Notebook on a nanobody against the lysine-rich face of a dUTPase

The chemical problem at this site is one of mixed company. The target, deoxyuridine 5'-triphosphate nucleotidohydrolase (dUTPase), breaks down dUTP and so helps keep uracil out of DNA. The patch studied here joins strands that carry several lysines, a glutamate and two tyrosines to a loop where an exposed tyrosine and arginine sit among aspartates. A binder has to answer the positive charges without bringing its own acids too close to the target's, and it must still find enough flat or greasy surface to rest on. All structures and outcomes below were computed by a model; nothing was measured at the bench.

Target sequence: MPGNKDLRTLLKFTRLTDNAFPPVKGSDRAAGFDLKSAYDYKVPAKGKELVKTDLQIELPTGCYGRVAPRSGLAVKNFIDVGAGVIDEDYRGNVGVVLFNHSDQDFVVKKGDRIAQLICEVIFHPDLLEVENLTETKRANGGFGSTGTQ

Starting nanobody sequence: QVQLVESGGGLVQPGGSLRLSCAASGSNFSEHSMGWYRQAPGKQRELVAHISSTDIANYADSVKGRFTISRDNAKNTVYLQMNSLKPEDTAVYYCNEPGGYAGYSGGNPGDGYDSWGQGTQVTVSS

Here is the predicted structure of the unmutated complex.
């Protein structure tokens, strides 16, 4: 059916306050959605700040959310993103931990794009403890009692 | 566990003033933003004012110029000075400590959520 969207791949969101800005893709095939600050902040030189988006999200089934740096802010302003793993069942306010590795304070204005959110598909495996693992060409790097064929 | 306790609400005439206080415990207060929200009957909770860990203040348009948010990190307390009060300001006012950095694997179920006080009633009426 032309034009219909696959509902299984939707990132759902709500705005917790009128200060929130919808996530925005920079292009059709961008890896992530730009996240925008809900408030004004100052990230101190050599310091950190928790920047709120006032967004609540529902990730697609099987995804976790990765909050990643924007390349321009990282290169030009030495802005890094801390933490950045959103579990599938998280329904709280999405926050962005910004580290400022520069010698200058970094000003955040309401509506500024401060990070990106990537929906990444992962496995949720059960754990199984075993006595031995299978061999590979890279092997165990010399660990193991026998190490023979 | 973070605990937030509001005080300073009450009944006041239009044009009057009130000062709300929120005492925080169980947190690294100086490292967090703090906020004041309000909720009138039948309405959704709305932001009134927000103050960053570096004292940057943000206000809802409806209260700009009349309300002032401030913090005293030595007392782990955030304040809302409310001047020129109007009947439209009638609501329960809630103190808020934003969360939102702990949706991380391995966190406790409640980690990363905002913390809220129990609220204090403000009534503006003749």
């Amino acid at each position: 059916m032309p034009g219909n969207k696959d509902l299984r791949t939707l990132l759902k969101f709500t705005r917790l306050t009128d200060n929130a800005f919808p996530p925005v893709k920079g292009s059709d095939r961008a890896a992530g959605f730009d996240l925008k600050s809900a408030y004004d902040y100052k990230v101190p030189a050599k310091g950190k700040e928790l920047v709120k988006t006032d967004l609540q999200i529902e990730l697609p089934t099987g995804c976790y959310g990765r909050v990643a740096p924007r390349s321009g802010l990282a290169v030009k302003n030495f802005i890094d993103v801390g933490a950045g793993v959103i579990d599938e069942d998280y329904r709280g306010n999405v926050g962005v931990v910004l580290f400022n590795h520069s010698d200058q304070d970094f000003v955040v204005k309401k509506g500024d794009r401060i990070a990106q959110l990537i929906c990444e598909v992962i496995f949720h495996p059960d754990l199984l403890e075993v006595e031995n693992l299978t061999e590979t060409k890279r092997a165990n790097g010399g660990f193991g009692s026998t190490g023979t064929q | 566990q973070v605990q937030l306790v509001e005080s300073g609400g009450g009944l006041v005439q239009p044009g009057g003033s009130l000062r709300l206080s929120c005492a925080a415990s169980g947190s690294n207060f100086s490292e967090h933003s703090m906020g004041w929200y309000r909720q009138a009957p039948g309405k959704q909770r709305e932001l009134v004012a927000h103050i960053s860990s570096t004292d940057i203040a943000n206000y809802a348009d409806s209260v700009k110029g009349r309300f002032t948010i401030s913090r005293d990190n030595a007392k782990n307390t955030v304040y809302l000075q409310m001047n020129s009060l109007k009947p439209e300001d009638t609501a329960v006012y809630y103190c808020n400590e934003p969360g939102g950095y702990a949706g991380y694997s391995g966190g406790n179920p409640g980690d990363g959520y905002d913390s809220w006080g129990q609220g204090t009633q403000v009534t503006v009426s003749s």

Residues are numbered sequentially along each chain, not by an antibody scheme. In the starting design, the first incumbent, binder Glu31 in CDR1 formed a salt bridge with target Lys48. The CDR2 residues lay along target Tyr39, Asp40, Tyr41 and Glu49. In CDR3, Asp114 formed a salt bridge with target Lys52, and Tyr113 lay against target Tyr90, Arg91 and Gly92.

The first mutant carried Asn28Asp/Ser33Ile, both in CDR1. Once the pair was introduced, the interaction between binder and target was predicted to weaken by a large margin, and the starting design stayed the incumbent. Residue 28 had no steady target contact before or after. Ser33 had only brushed target Tyr41, Glu49 and Leu50, whereas Ile33 lay firmly on Tyr41 and Leu50. Elsewhere, binder Ser52 lost its contact with Tyr41. A likely reason is that a greasy side chain offers nothing to the charged Glu49 beside it, though two changes made together cannot be separated.

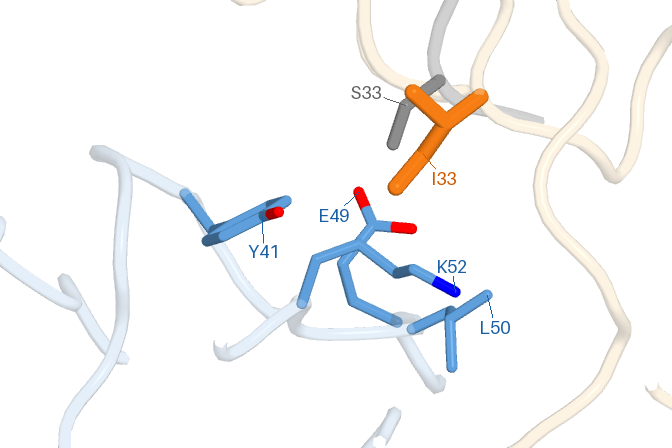
Close-up of Ser33Ile, with the old side chain in gray, the new one in orange, and target residues Tyr41, Glu49, Leu50 and Lys52 in blue. In every panel, a dashed line is a polar contact in that particular model; some don't hold up in repeat predictions, and the text doesn't count them.

It was Thr54Gln/Gly99Ser, one change in CDR2 and one in CDR3, whose consequences were computed next: predicted binding improved, and this mutant became the incumbent. Thr54 had made a hydrogen bond to the backbone of target Lys42 and rested on Pro44; Gln54 gave up that bond but lay against both residues. Residue 99 kept its backbone hydrogen bond to Lys52. The salt bridge from binder Asp114 to Lys52 was lost, while binder Asn58 gained a hydrogen bond to target Asp40. Perhaps the longer glutamine simply covers more of Lys42, but the contacts are mixed and the credit cannot be divided.

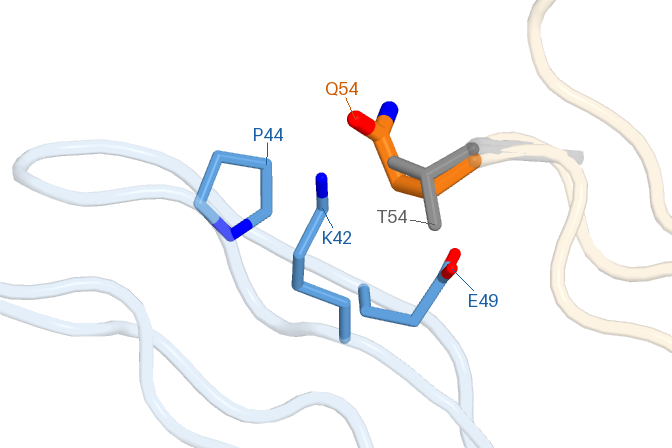
Close-up of Thr54Gln, with target residues Lys42, Pro44 and Glu49.

Predicted binding change for Ser53Glu, in CDR2: a decrease, so the incumbent stood. Ser53 had made a hydrogen bond to target Glu49. Glu53 formed a salt bridge with target Lys48 and a backbone hydrogen bond to Glu49, but its own negative charge now sat close to that of Glu49. Asn58 also lost its hydrogen bond to Asp40. Repulsion between the two acids probably cost more than the new salt bridge returned.

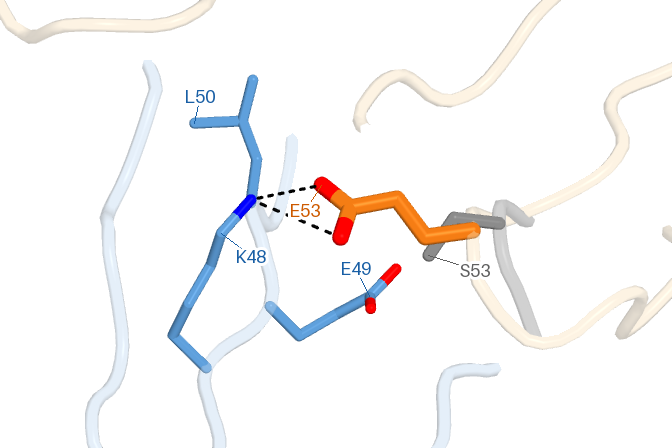
Close-up of Ser53Glu, with target residues Lys48, Glu49 and Leu50.

In comparison to the incumbent, the binder carrying Ser52Glu/Ser99Asp showed a large predicted loss of affinity for the target, and it was set aside. Ser52, in CDR2, had rested on target Tyr41, and Ser99, in CDR3, had given Lys52 a backbone hydrogen bond. The model could not place either new side chain with confidence, so the contacts do not explain the result.

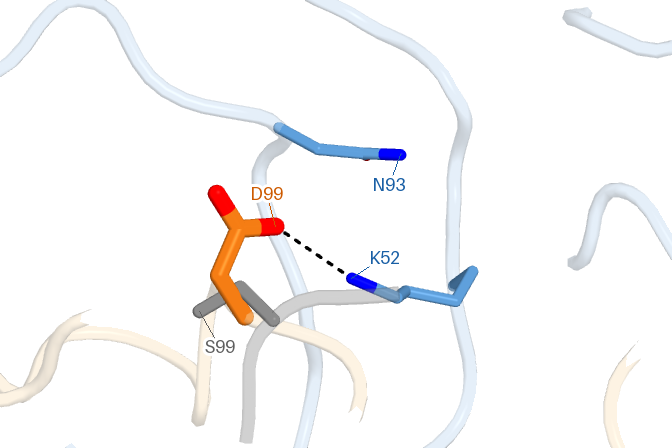
Close-up of Ser99Asp, with target residues Lys52 and Asn93.

Once Tyr101Leu/Ala102Tyr/Ser105Tyr was introduced in CDR3, the interaction was predicted to weaken, and the incumbent was kept. Tyr101 had offered Lys52 a backbone hydrogen bond; Leu101 made no steady contact. Ser105 had rested on target Tyr90; Tyr105 reached nothing. Tyr102, by contrast, spread over target Gly84, Val85, Ile86, Tyr90 and Gly95, where Ala102 had touched only Gly95. Asp114 even regained its salt bridge with Lys52. With so much gained, the contacts alone do not account for the loss.

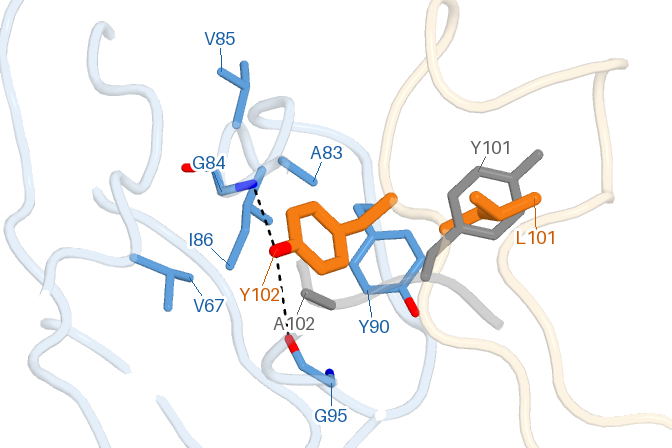
Close-up of Ala102Tyr and Tyr101Leu, the old binder laid onto the new pose, with target residues including Val85, Ile86, Tyr90 and Gly95.

It was Pro98Asp, a single change in CDR3, that was computed next: predicted binding improved, and this mutant became the incumbent. Both Pro98 and Asp98 lay against target Lys52. With the aspartate in place, Asp114 formed its salt bridge with Lys52 again, while the backbone hydrogen bonds from Ser99 and Tyr101 to the same lysine disappeared. The plain inference is charge: an acid suits the neighborhood of a lysine better than a proline does.

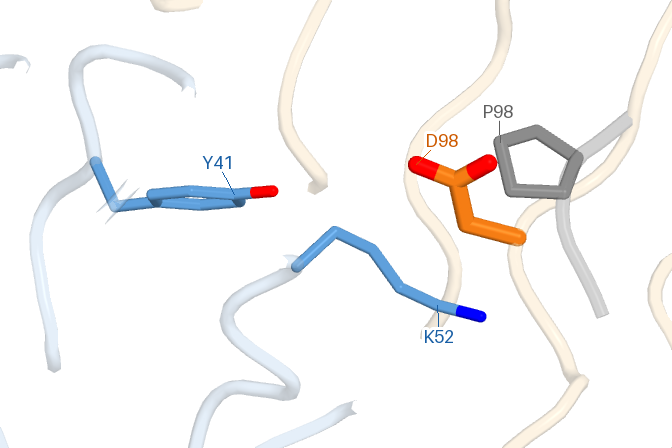
Close-up of Pro98Asp, with target residues Tyr41 and Lys52.

Predicted binding change for Ser33Ile, now alone and on the newer incumbent: a large decrease, and the change was not carried forward. Ile33 lay on target Leu50 and Lys52, and Asp98 gained a salt bridge with Lys52. Against that, Ser52 lost Tyr41, Asn58 lost its hydrogen bond to Asp40, and Tyr113 lost its hydrogen bond to the backbone of Arg91. Here the isoleucine alone was enough for a large loss, again in keeping with a poor match between a greasy side chain and nearby Glu49.

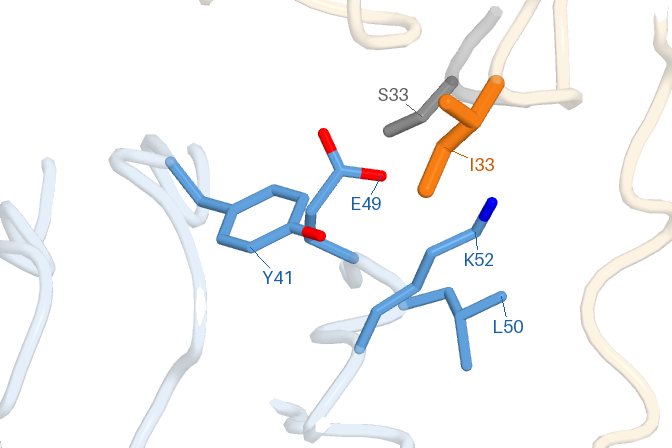
Close-up of Ser33Ile on the later incumbent, with target residues Tyr41, Glu49, Leu50 and Lys52.

In comparison to the incumbent, the binder carrying Asp98Ser/Gly103Phe/Asp114Ser, all in CDR3, showed a large predicted loss of affinity, and the incumbent remained. Ser98 still touched Lys52, but Ser114 touched nothing, and the salt bridge was gone. Phe103 rested on target Ile86, Tyr90 and Gly95, where Gly103 had only grazed Asp87 and Tyr90. Tyr113 lost its contact with Tyr90. Removing two negative charges from around Lys52 is a reasonable explanation, though the phenylalanine cannot be cleared.

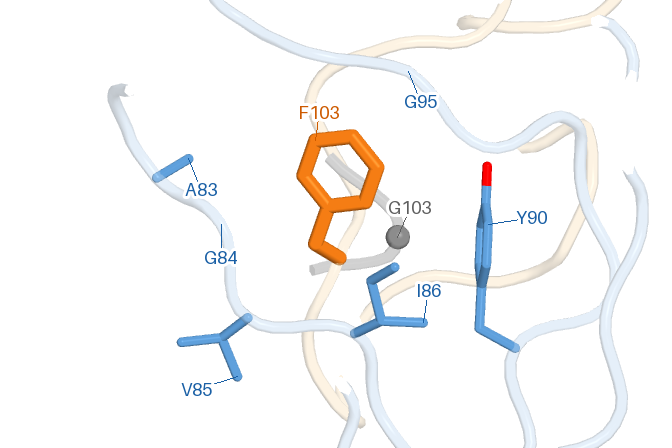
Close-up of Gly103Phe, with target residues including Val85, Ile86, Tyr90 and Gly95.

Once Ser53Asp/Tyr104Glu/Ser105Thr was introduced, across CDR2 and CDR3, the interaction was predicted to weaken greatly, and the mutant was dropped. Asp53 exchanged the hydrogen bond to Glu49 for a salt bridge with Lys48. Tyr104 had covered target Ala83, Gly84, Val85 and Ile86; Glu104 kept only Val85. Thr105 moved from Val85 to Asp87 and Tyr90. The whole binder shifted, and Glu31 lost its salt bridge with Lys48. A carboxylate is a poor fit for the largely nonpolar surface that Tyr104 had covered, which may be part of the cause.

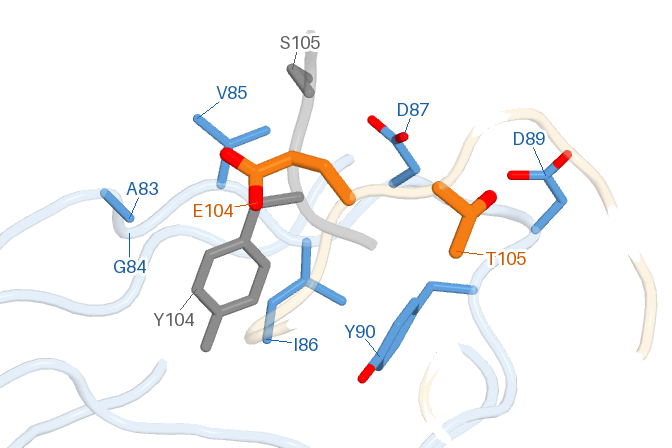
Close-up of Tyr104Glu and Ser105Thr, with target residues including Val85, Ile86, Asp87 and Tyr90.

It was Ser33Val, a smaller aliphatic change at the CDR1 position seen before, that was computed next: predicted binding worsened by a large margin, and the incumbent held. Val33 barely met Tyr41. Glu31 lost its salt bridge with Lys48, Ser52 its contact with Tyr41, and Asn58 its hydrogen bond to Asp40. Valine is as unable as isoleucine to satisfy a polar neighbor such as Glu49.

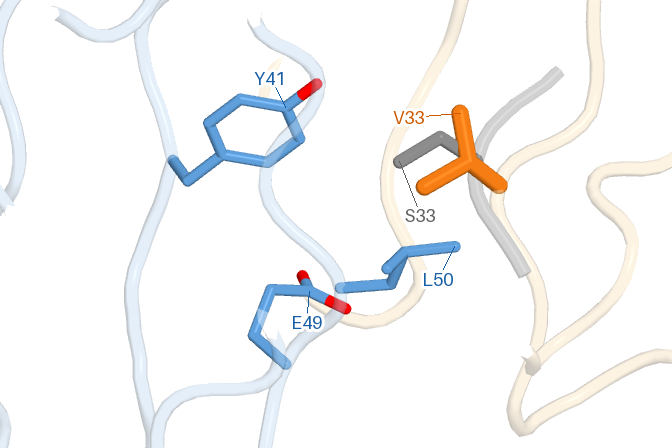
Close-up of Ser33Val, with target residues Tyr41, Glu49 and Leu50.

Predicted binding change for Ser52Arg, in CDR2: a large decrease, and the incumbent was unchanged. Ser52 had rested on Tyr41, while Arg52 found no steady partner. Glu31 lost Lys48, Gln54 lost Lys42, and Ile56 lost Asp40. A long charged side chain seems too much for a place where a small serine had fitted against a tyrosine.

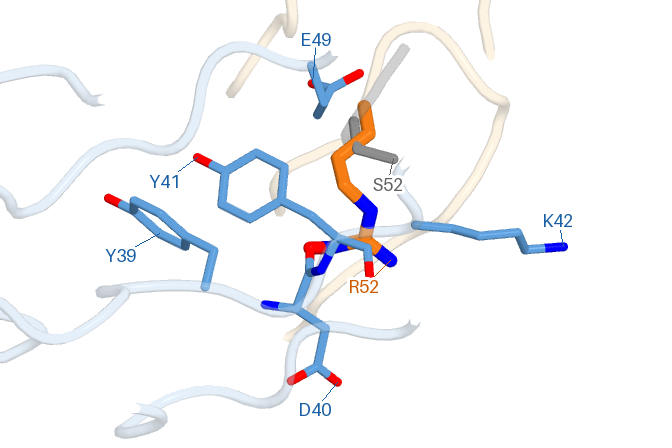
Close-up of Ser52Arg, with target residues Tyr39, Asp40, Tyr41, Lys42 and Glu49.

In comparison to the incumbent, the binder carrying Ile56Arg/Gly100Ile/Tyr113Leu showed a large predicted loss of affinity, and it went no further. Arg56 kept the contacts of Ile56 with target Asp40, Tyr41 and Lys42 and added a salt bridge with Asp40. Ile100 did little more than graze Leu50. Leu113 reached nothing, where Tyr113 had rested on Tyr90 and Gly92 and bonded to the backbone of Arg91. Losing that aromatic, hydrogen-bonding side chain is the likeliest cost, but the three changes were not tested apart.

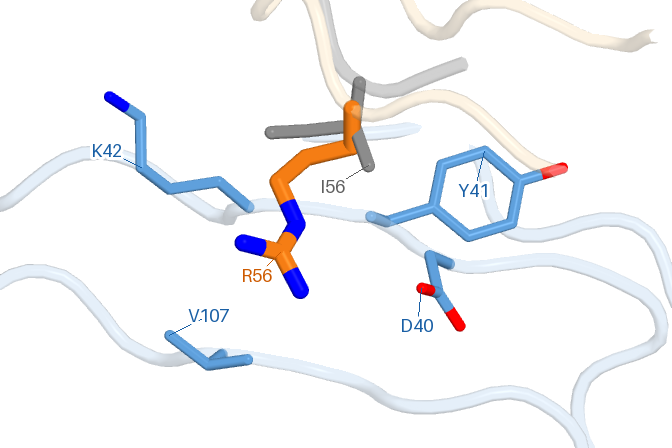
Close-up of Ile56Arg, with target residues Asp40, Tyr41, Lys42 and Val107.

Once Ala57Pro/Ala102Gly/Tyr104Ser was introduced, the interaction was predicted to strengthen, and this mutant became the incumbent. Residue 57, in CDR2, touched nothing before or after. In CDR3, Gly102 came lightly against the loop around target Tyr90 and Asn93. Ser104 gave up the broad contact of Tyr104 but formed a backbone-to-backbone hydrogen bond with Val85. Asn58 exchanged Asp40 for a hydrogen bond to Asn19, and Leu47 gained Thr17. Smaller side chains may let the CDR3 backbone sit closer to the target, but no one change can claim the gain.

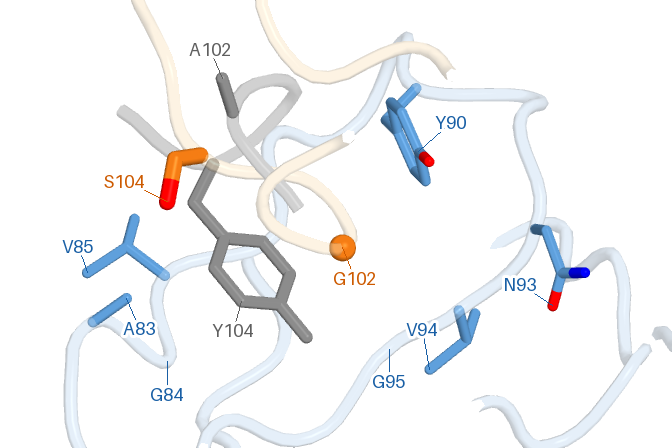
Close-up of Tyr104Ser and Ala102Gly, with target residues including Val85, Tyr90, Asn93 and Gly95.

It was Asp114Tyr, a single change in CDR3, that was computed next: predicted binding worsened, and the incumbent stayed. Asp114 had held Lys52 in a salt bridge; Tyr114 made no steady contact. Asn58 lost Asn19, and Gly112 lost its backbone hydrogen bond to Tyr90. A neutral ring cannot replace an acid opposite a lysine.

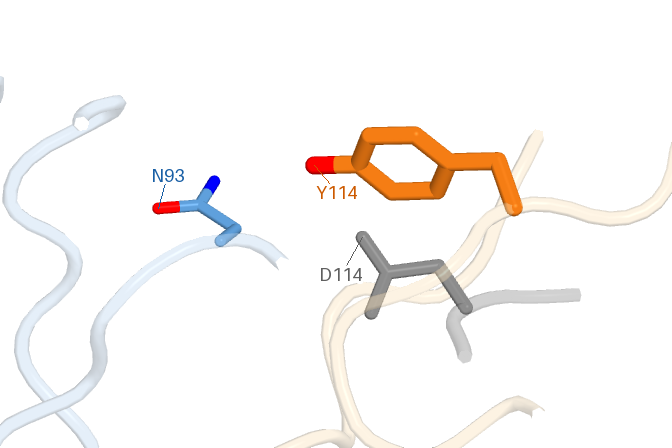
Close-up of Asp114Tyr, the old binder laid onto the new pose, with target residue Asn93.

Predicted binding change for Ser53Asn/Tyr113Arg: a decrease, and the incumbent was retained. Asn53 kept the hydrogen bond to Glu49. Arg113 only skimmed Tyr90, where Tyr113 had rested on Tyr90, Arg91 and Gly92, and Asn58 again lost Asn19. The missing aromatic surface is the likelier reason, although the two changes came together.

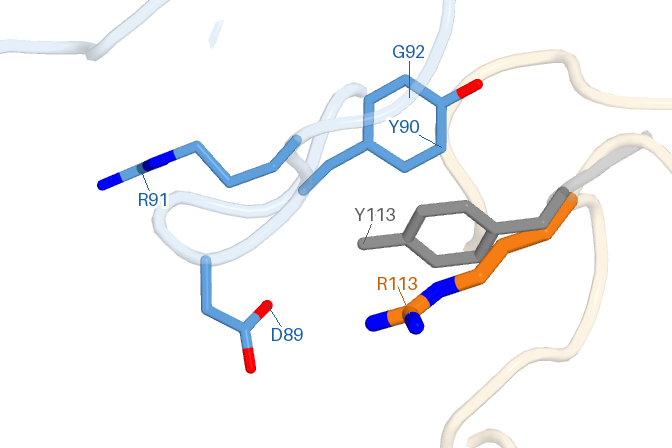
Close-up of Tyr113Arg, with target residues Asp89, Tyr90, Arg91 and Gly92.

The best design overall was therefore the mutant that brought in Ala57Pro/Ala102Gly/Tyr104Ser on top of Thr54Gln/Gly99Ser and Pro98Asp. Its predicted binding was far better than that of the starting design, and the model was confident of its interface.

Final nanobody sequence: QVQLVESGGGLVQPGGSLRLSCAASGSNFSEHSMGWYRQAPGKQRELVAHISSQDIPNYADSVKGRFTISRDNAKNTVYLQMNSLKPEDTAVYYCNEDSGYGGSSGGNPGDGYDSWGQGTQVTVSS

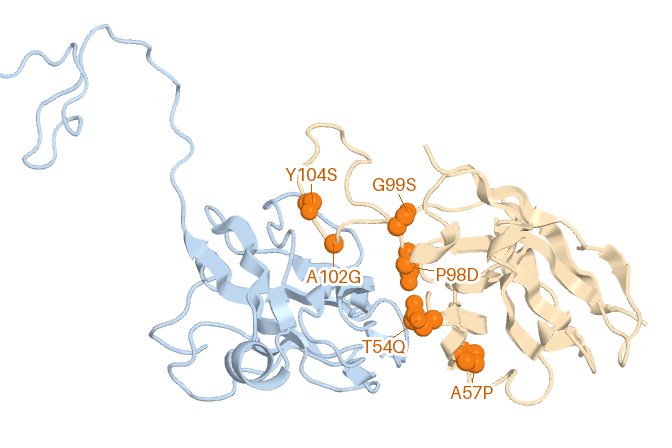
The whole final complex, target in pale blue and binder in pale orange, with the side chains that differ from the start shown as orange spheres.

What the predictions favor at this site is acid near target Lys52, and small polar side chains where the binder crosses the strands. Position 114 should stay an aspartate, since the tyrosine tested there alone lost the salt bridge, and aspartate at 98 was favored over proline. Position 33 should stay a serine: isoleucine and valine each brought a large loss on their own. Position 52 also calls for a small residue, and arginine there was costly. Position 53 favors a neutral partner for Glu49, because glutamate, even with a salt bridge to Lys48, was worse. Tyrosine at 113 appears to anchor the Tyr90 to Gly92 loop; both replacements fared worse, though always in company. Glutamine at 54, and glycine and serine at 102 and 104, belong to favored combinations and deserve less certainty. Glu31, opposite Lys48, was never varied, so its value is only suggested by its salt bridge. The things to avoid are greasy side chains beside Glu49, added acids close to it, and the loss of negative charge around Lys52. New contacts alone are a poor guide, since several mutants gained them and were still predicted to bind less well.